The binder covers a surface of a RidA family protein from Actinomycetes where loops, one of them acidic, lie beside helices bearing arginines and small nonpolar side chains. The binder is an antibody Fv, numbered sequentially along each chain rather than by an antibody scheme.

Target sequence: MARITKVTNAPAPSGRYSHAIVANGLIFCAGQGSKDPDTWVEAGLDLDEDGTIVGYDIRVQARGCFRNLSSVLASAGAGLDDVVEVNVYLVDMNDFAAMNEVFAEVFPDVQPVRTTIGVAGLPGRNFIEIRAVAVAPKPGEEQR

Starting design: VH: EVKLVESGGDLVKPGGSLKLSCAASGFTFSSYRMSWVRQTPDKRLEWVATINSDGDDTYYPDSVKGRFTISRDNAKNTLYLQIDSLKSEDTAIYFCARFNYILDEVYWGQGTSVTVSS VL: DIVMTQSPATLSVTPGDRVSLSCRASQTIVFFVHWYQQKSHESPRLLIKFASELASGIPSRFSGSGSGSDFTLSINSVEPEDVGVYYCQNDYQNSYTFGGGTKLEIK

In silico complex, binder last:
């Protein structure tokens, strides 16, 4: 079992958890929001002068999630094409169609199993969070 | 205001070496990944190196791997590029850059000129 | 390395034309591609991020499309100030390679 706790292009964990755990040939990735790994600011927000959220772009946030997830997978020697399971958490289910468009951009050929659910809220200023499980590469094992 | 100032470019012979520097100001340098990008005389842009915020991970294209070394000194807010075994195709203007596409933040320095000529 | 191939190398157009610039990656990069414009004697300016998102302050005549390995930058109605060189850049998994550029000229 390997714990991945530092990833160059993904936000550091905001608590006592790993970016990913590699176990039994699988990579278990922590959930990812849209935070930029350098500044920790969520993507795609429209803010008023008081910092109140007055709008957001779910496509921009979803791409941010997959950007961070891709960085975590890269640290384990894998990519988005190795993903076998995705969980999508939406604050507003009216965002499903737009999220699904981004999902199709990420997985045009690899079609992971997926669950999408509505949630009461997410950490930070995120309206989507995504977690994944992927197949880990083995030393000397060729992709088939 | 974000400011990136490169220095150390010079005329060198093939096989020679240079060390480029980039002084950073206007942001928390130690929190950001940094890159070197060069522009050749025919105006092609070429990425040459990237380093993570604390300096532990570095990335290079095959064309410079083994010859170029990116490094940083976070106490001095300075990015470096050691360029060894120089070839004529390394002739370019070398830019220090900070890219963050998620937040629509892209910053370039003014560049420093390297000429490799016999 | 991920190789980014742009075509055509040069494009000569009349103001008002709709133009499309091609960028092809040597492998899938999903949507992790960005487009820059560089005018003479200026630093490159970000136009499009993540294949299709318009960067802040960029006119709506610019758009991006594509996913996987084939990407297009479109200018709906070319204006004289659009003269310059256009670059795509890969941003997939710690690789940041640029395409060779497309030079846009006005006839």
């Amino acid at each position: 079992m390997a714990r991945i706790t530092k990833v160059t292009n993904a936000p550091a964990p905001s608590g006592r958890y790993s970016h990913a755990i590699v176990a039994n040939g699988l990579i278990f990735c922590a959930g990812q929001g849209s935070k930029d790994p350098d500044t920790w600011v969520e993507a795609g927000l429209d803010l008023d002068e008081d910092g109140t959220i007055v709008g957001y772009d779910i496509r921009v946030q979803a791409r941010g999630c997959f950007r961070n997830l891709s960085s975590v997978l890269a640290s384990a020697g894998a990519g988005l094409d190795d993903v076998v399971e995705v969980n999508v958490y939406l604050v507003d289910m009216n965002d499903f169609a737009a999220m699904n468009e981004v999902f199709a951009e990420v997985f045009p050929d690899v079609q992971p199993v997926r669950t999408t659910i509505g949630v009461a809220g997410l950490p930070g200023r995120n309206f989507i969070e995504i977690r994944a499980v992927a197949v880990a590469p083995k030393p000397g094992e060729e992709q088939r | 205001e974000v400011k990136l100032v490169e220095s150390g470019g010079d005329l060198v012979k093939p096989g020679g070496s240079l060390k480029l520097s980039c002084a950073a100001s206007g942001f928390t340098f130690s929190s950001y990944r940094m890159s070197w990008v060069r522009q050749t005389p025919d105006k092609r842009l070429e990425w040459v190196a990237t380093i993570n915020s604390d300096g532990d991970d570095t990335y290079y294209p095959d064309s410079v791997k083994g010859r170029f070394t990116i490094s940083r000194d976070n106490a001095k807010n300075t990015l470096y590029l050691q360029i060894d075994s120089l070839k004529s195709e390394d002739t370019a203007i070398y830019f220090c850059a900070r890219f963050n596409y998620i937040l629509d933040e892209v910053y370039w320095g003014q560049g420093t000129s390297v000429t490799v000529s016999s | 390395d991920i190789v980014m191939t742009q075509s055509p190398a040069t494009l000569s157009v009349t103001p008002g034309d709709r133009v499309s610039l091609s960028c092809r990656a040597s492998q899938t990069i999903v949507f992790f591609v960005h487009w820059y414009q560089q005018k003479s004697h200026e630093s490159p300016r970000l136009l499009i991020k993540f294949a299709s998102e318009l960067a802040s302050g960029i006119p709506s005549r610019f758009s991006g499309s594509g996913s996987g390995s084939d990407f297009t930058l479109s200018i709906n109605s070319v204006e004289p100030e659009d003269v310059g060189v256009y670059y795509c850049q890969n941003d997939y998994q710690n690789s940041y390679t640029f395409g060779g550029g497309t030079k846009l000229e006005i006839k």

At the start, the heavy chain mainly meets the target loops around Lys6 to Asn9 and Asp36 to Ala43, while the light chain lies against the helices carrying target Arg63, Arg67 and Val106. The structures, and whether each mutation strengthens, weakens or maintains binding, come from computation rather than measurement.

Problem 1. What follows from lysine in place of heavy-chain Arg33 in CDR-H1, together with serine in place of heavy-chain Asn100 in CDR-H3?

Solution. The pair is favored by the calculation and is carried forward. Lysine keeps arginine's hydrogen bond to target Asn9 and salt bridge to target Asp38, and adds a backbone hydrogen bond to that aspartate. Serine gives up asparagine's hydrogen bond to target Asp36 and only grazes the loop. Smaller side chains may fit better here, but neither mutation can be credited alone.

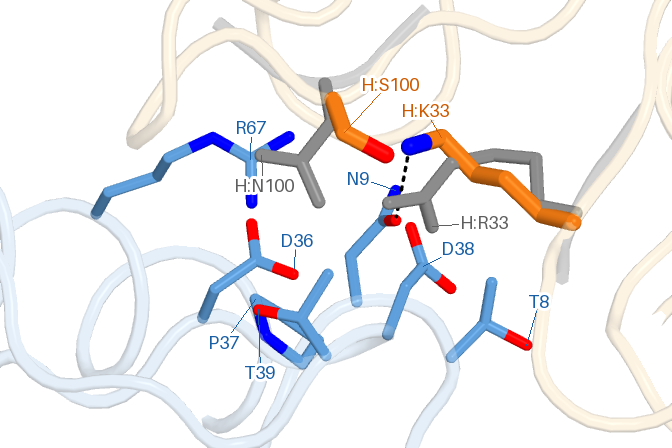
Lysine in place of heavy-chain Arg33 and serine in place of heavy-chain Asn100, with old side chains gray, new ones orange, and target residues including Asn9, Asp36 and Asp38 blue. In every panel, a dashed line is a polar contact in that particular model; the text counts only contacts that most of the models share.

Problem 2. How does phenylalanine in place of heavy-chain Tyr32, in CDR-H1, fare?

Solution. It is predicted to be harmless but brings no gain, so tyrosine stays. Either ring rests against target Asp38 and Thr39, which suggests that the hydroxyl contributes little.

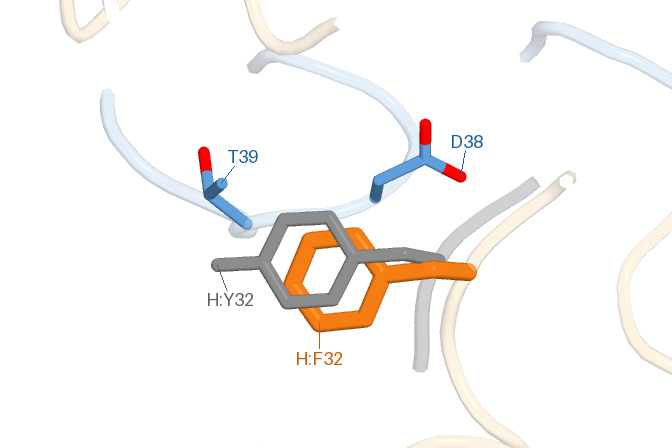
Phenylalanine in place of heavy-chain Tyr32, beside target Asp38 and Thr39.

Problem 3. What is the effect of leucine in place of light-chain Phe50 in CDR-L2, with histidine in place of light-chain Tyr92 in CDR-L3?

Solution. This trial comes out far behind in the prediction and is dropped. Phenylalanine lies against target Arg67, whereas leucine meets target Arg63, and light-chain Glu53 loses its packing there. Histidine, like the tyrosine, makes only glancing contact. Losing an aromatic face beside an arginine may be costly, though the two mutations are not separated.

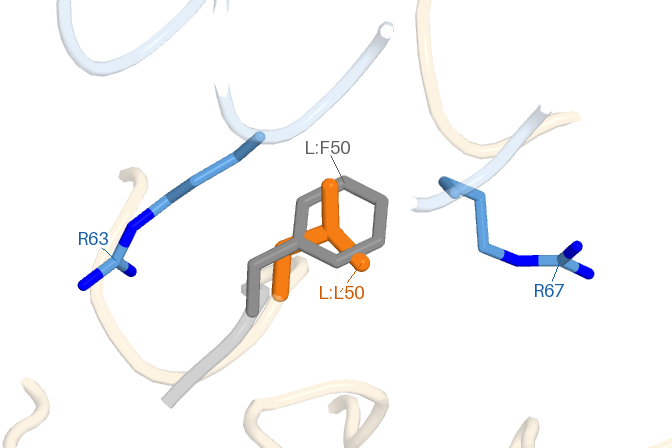
Leucine in place of light-chain Phe50, with target Arg63 and Arg67.

Problem 4. What happens with asparagine in place of heavy-chain Leu103, in CDR-H3?

Solution. The prediction is about level, and the mutation is not kept. Leucine contacts target Thr39 and Val41. Asparagine stays against the valine, hydrogen-bonds to its backbone and adds a backbone hydrogen bond to target Asp36. These bonds may only repay the cost of taking a polar group out of water.

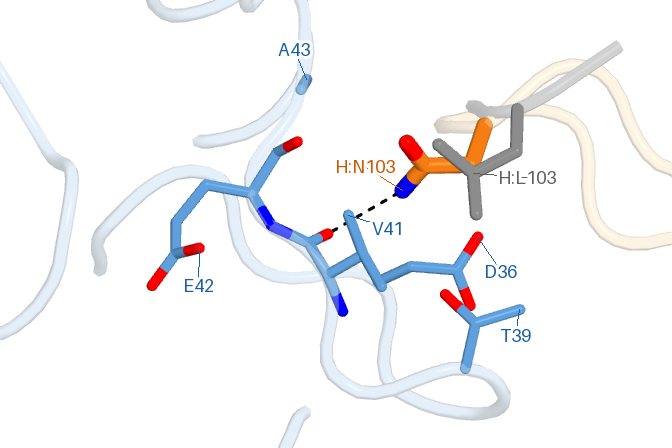
Asparagine in place of heavy-chain Leu103, near target Asp36, Thr39 and Val41.

Problem 5. How does the design respond to tyrosine in place of heavy-chain Ser100?

Solution. The calculation strongly disfavors it, so serine remains. Serine sits at the edge of contact with target Asp36 and Asp38, while the tyrosine variant cannot be placed reliably on the target. The ring may be too large, but there are no dependable contacts to confirm this.

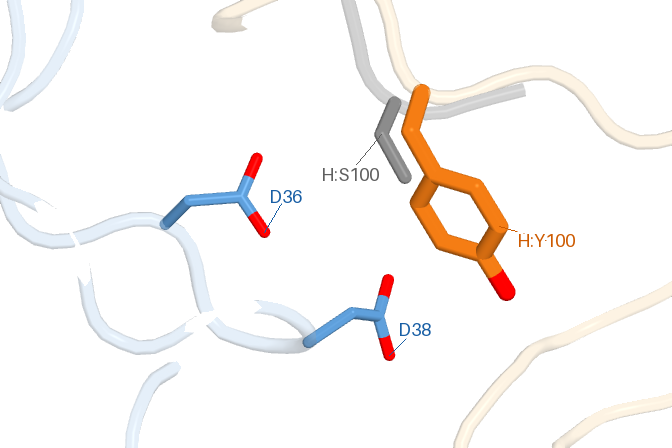
Tyrosine in place of heavy-chain Ser100, with target Asp36 and Asp38.

Problem 6. What comes of glutamate in place of heavy-chain Asp54 in CDR-H2, plus leucine in place of heavy-chain Ile102 in CDR-H3?

Solution. Together they are predicted to be helpful, and both join the best design so far. Glutamate preserves the salt bridge to target Lys6. Leucine keeps isoleucine's contact with target Asp36 but not with Ala43. Heavy-chain Lys33 also loses its salt bridge, so the contacts do not explain the gain.

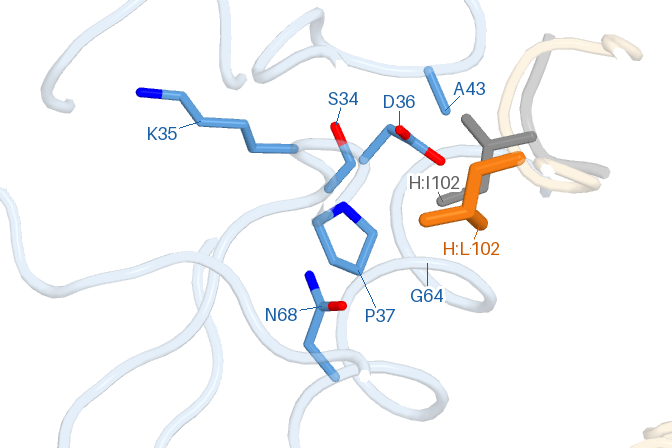
Leucine in place of heavy-chain Ile102, among target Asp36, Ala43 and Gly64.

Problem 7. How do histidine in place of heavy-chain Phe99 in CDR-H3 and leucine in place of light-chain Phe31 in CDR-L1 perform?

Solution. They come out behind in the prediction, and neither is kept. Histidine loses phenylalanine's faint touch on target Asp38. Leucine reaches the same target residues as the ring it replaces: Arg63, Glu105 and Val106. Elsewhere, heavy-chain Tyr101 gains packing while heavy-chain Asn52 and Leu103 lose some, leaving the cause unclear.

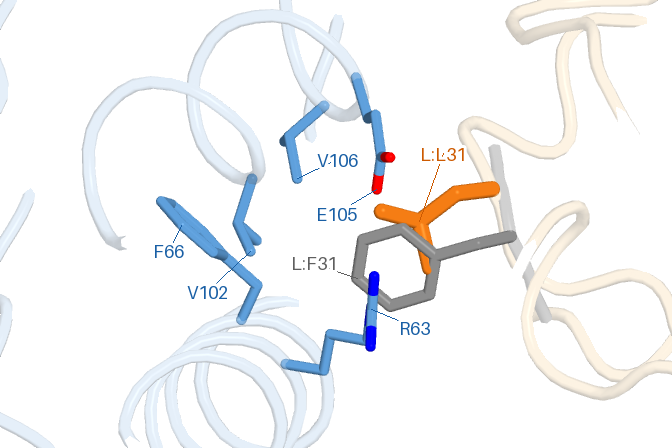
Leucine in place of light-chain Phe31, facing target Arg63, Glu105 and Val106.

Problem 8. What does serine in place of heavy-chain Leu103 do?

Solution. It comes out far ahead in the prediction and is carried forward. Leucine simply rests against target Asp36, Thr39 and Val41. Serine stays close to the aspartate and threonine, hydrogen-bonds to both, and adds a backbone hydrogen bond to the aspartate. Neighboring heavy-chain Leu102 gains its own backbone hydrogen bond to target Asp36 and reaches target Gly64. Since asparagine gives no benefit here, the advantage probably lies in a short, well-placed hydroxyl rather than polarity alone.

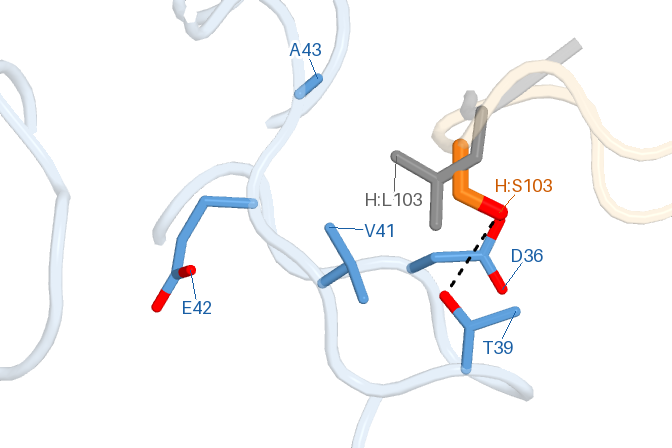
Serine in place of heavy-chain Leu103, near target Asp36, Thr39 and Val41.

Problem 9. What results from leucine in place of heavy-chain Ser100 and aspartate in place of light-chain Tyr92?

Solution. The pair is predicted to be very harmful and is discarded. In the best design so far, that serine hydrogen-bonds to target Asp38, whereas leucine finds no lasting contact. Heavy-chain Lys33 and Ser103 also lose hydrogen bonding to the acidic loop. The new aspartate bonds to target Ser70, which tyrosine only brushes, but this apparently cannot compensate.

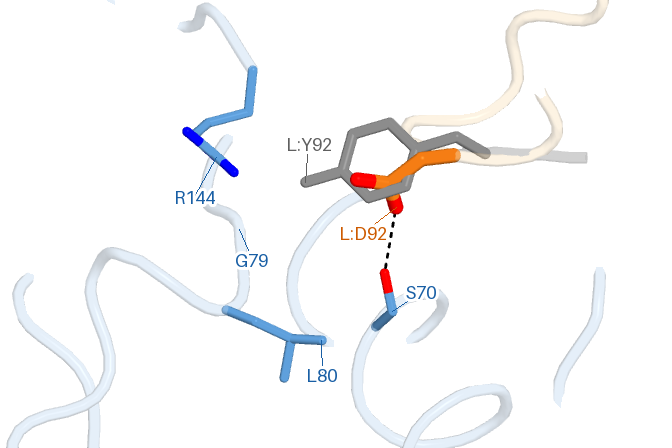
Aspartate in place of light-chain Tyr92, with target Ser70, Leu80 and Arg144.

Problem 10. How does the design fare with glutamine in place of heavy-chain Ser103 and lysine in place of light-chain Gln93, in CDR-L3?

Solution. This trial is disfavored by the calculation and set aside. The longer glutamine trades serine's hydrogen bonds to target Asp36 and Thr39 for bonds to the backbone of target Val41 and Glu42. Lysine loses the hydrogen bond to the backbone of target Ala78 and brings positive charge near target Arg144. Either mutation could be responsible.

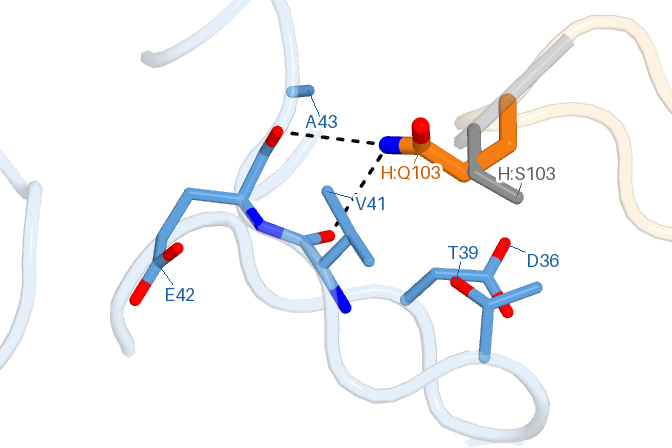
Glutamine in place of heavy-chain Ser103, alongside target Asp36, Thr39, Val41 and Glu42.

Problem 11. What about aspartate in place of heavy-chain Ser100, with leucine in place of light-chain Gln93?

Solution. The prediction puts this pair far behind, so neither is adopted. Aspartate exchanges serine's hydrogen bond for a negative charge beside target Asp36 and Asp38, where repulsion is likely. Leucine's side chain cannot reproduce glutamine's bond to the backbone of target Ala78 and only skims that region.

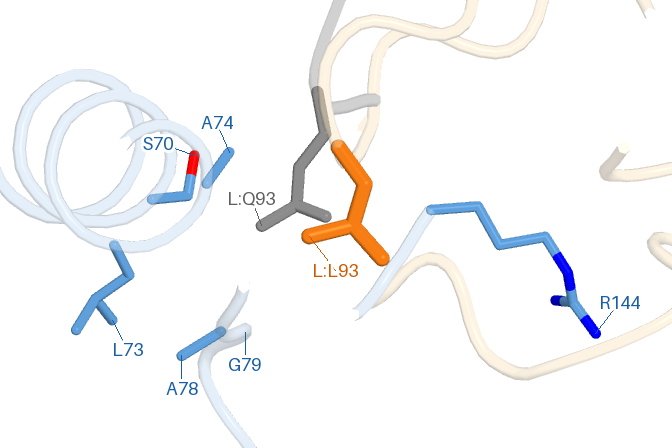
Leucine in place of light-chain Gln93, near target Ala74, Ala78 and Arg144.

Problem 12. What is the effect of asparagine in place of heavy-chain Tyr101, in CDR-H3?

Solution. The calculation finds it neutral, and tyrosine stays. Tyrosine scarcely meets the target, while asparagine contacts target Pro37 and hydrogen-bonds to target Asp38 and Arg67. However, heavy-chain Lys33, Ser100 and Ser103 all lose hydrogen bonding to the acidic loop, so gains and losses seem to cancel.

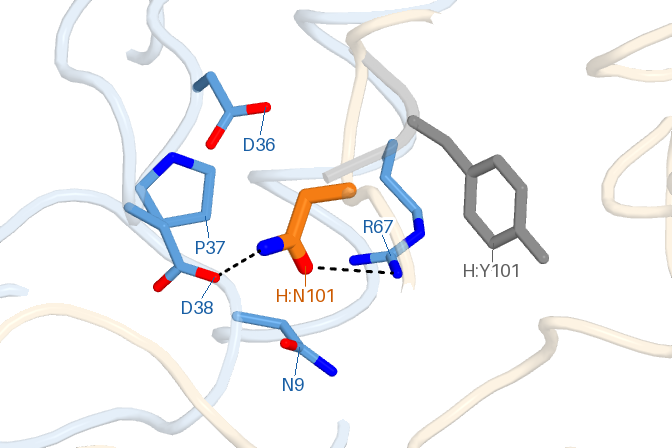
Asparagine in place of heavy-chain Tyr101, with target Pro37, Asp38 and Arg67.

Problem 13. What follows from aspartate in place of heavy-chain Ser100 and leucine in place of heavy-chain Ser103?

Solution. The combination is strongly disfavored by the calculation and is dropped. The serines hydrogen-bond to target Asp36, Asp38 and Thr39, and the variant yields no trustworthy bound arrangement. Removing both hydroxyls while adding negative charge beside an acidic loop is a plausible cause.

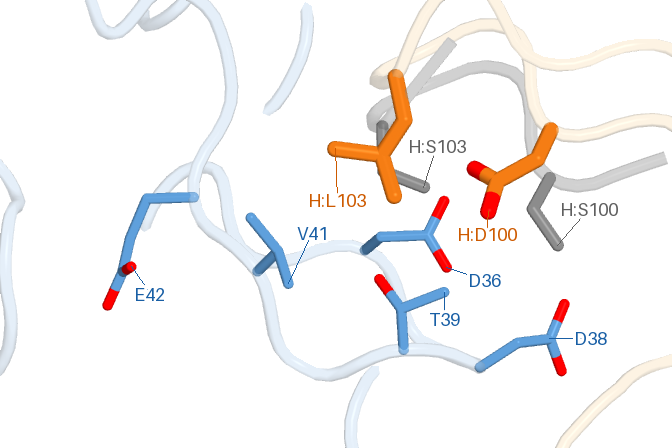
Aspartate in place of heavy-chain Ser100 and leucine in place of heavy-chain Ser103, with target Asp36, Asp38 and Thr39.

Problem 14. How do glycine in place of heavy-chain Asp57, in CDR-H2, and methionine in place of light-chain Phe50 fare?

Solution. They are predicted to be harmless, without improving on the best design so far, and are not kept. Glycine loses aspartate's hydrogen bond to target Thr8, although light-chain Asn94 gains contact there. Methionine retains phenylalanine's contact with target Arg67 and also reaches Arg63. Compared with the leucine of trial 3, this suggests that touching target Arg67 matters more than being aromatic.

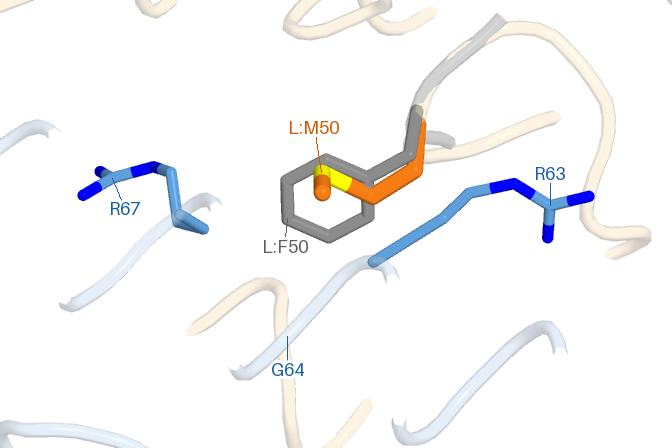
Methionine in place of light-chain Phe50, beside target Arg63 and Arg67.

Problem 15. What happens with tyrosine in place of heavy-chain Ser100 and arginine in place of heavy-chain Glu105, both in CDR-H3?

Solution. The pair is predicted to be very harmful and is not adopted. Beforehand, the serine bonds to target Asp38 and the glutamate grazes target Thr39. Afterward, the modelled complex is too uncertain to read. Tyrosine alone behaves similarly in trial 5, so the arginine's effect is unknown.

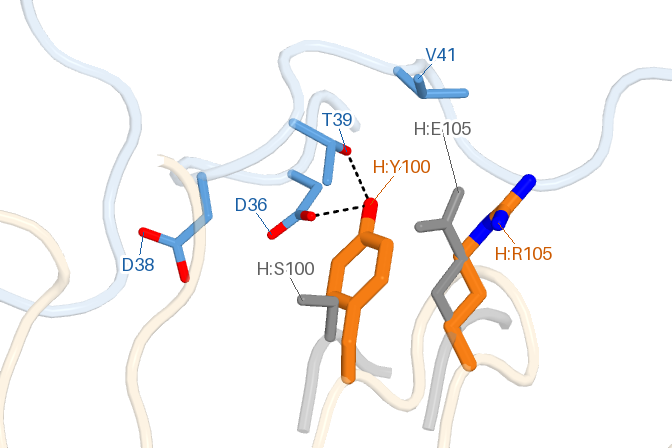
Tyrosine in place of heavy-chain Ser100 and arginine in place of heavy-chain Glu105, with target Asp36, Asp38 and Thr39.

The best design overall comes from trial 8 and is far ahead of the start in the prediction. It carries heavy-chain Lys33, Glu54, Ser100, Leu102 and Ser103, with the light chain unchanged.

Final design: VH: EVKLVESGGDLVKPGGSLKLSCAASGFTFSSYKMSWVRQTPDKRLEWVATINSEGDDTYYPDSVKGRFTISRDNAKNTLYLQIDSLKSEDTAIYFCARFSYLSDEVYWGQGTSVTVSS VL: DIVMTQSPATLSVTPGDRVSLSCRASQTIVFFVHWYQQKSHESPRLLIKFASELASGIPSRFSGSGSGSDFTLSINSVEPEDVGVYYCQNDYQNSYTFGGGTKLEIK

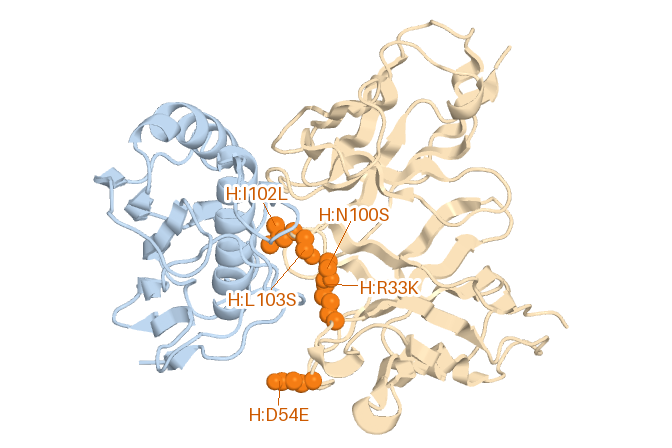
The whole final complex, with the target pale blue, the binder pale orange and side chains that differ from the start as orange spheres.

The predictions favor small hydrogen-bond donors facing target Asp36, Asp38 and Thr39. Serine at heavy-chain position 103 has the clearest support, and heavy-chain Ser100, Lys33 and Leu102 complete the modelled network, with an aromatic ring at heavy-chain position 32 alongside. Acidic CDR-H2 residues complement target Lys6.

On the helices, the favored design sets light-chain Phe31, Phe32 and Phe50 against the region around target Arg63 and Arg67, whose charges pair with light-chain Glu53 and Asp91, respectively. Light-chain Gln93 supplies an amide to bond with the target backbone. These light-chain preferences are less certain, because none is tested alone.

The predictions argue most strongly against bulk or negative charge at heavy-chain position 100. They also discourage longer side chains at heavy-chain position 103, and they give no reward for new contacts that come at the expense of existing hydrogen bonds to the acidic loop.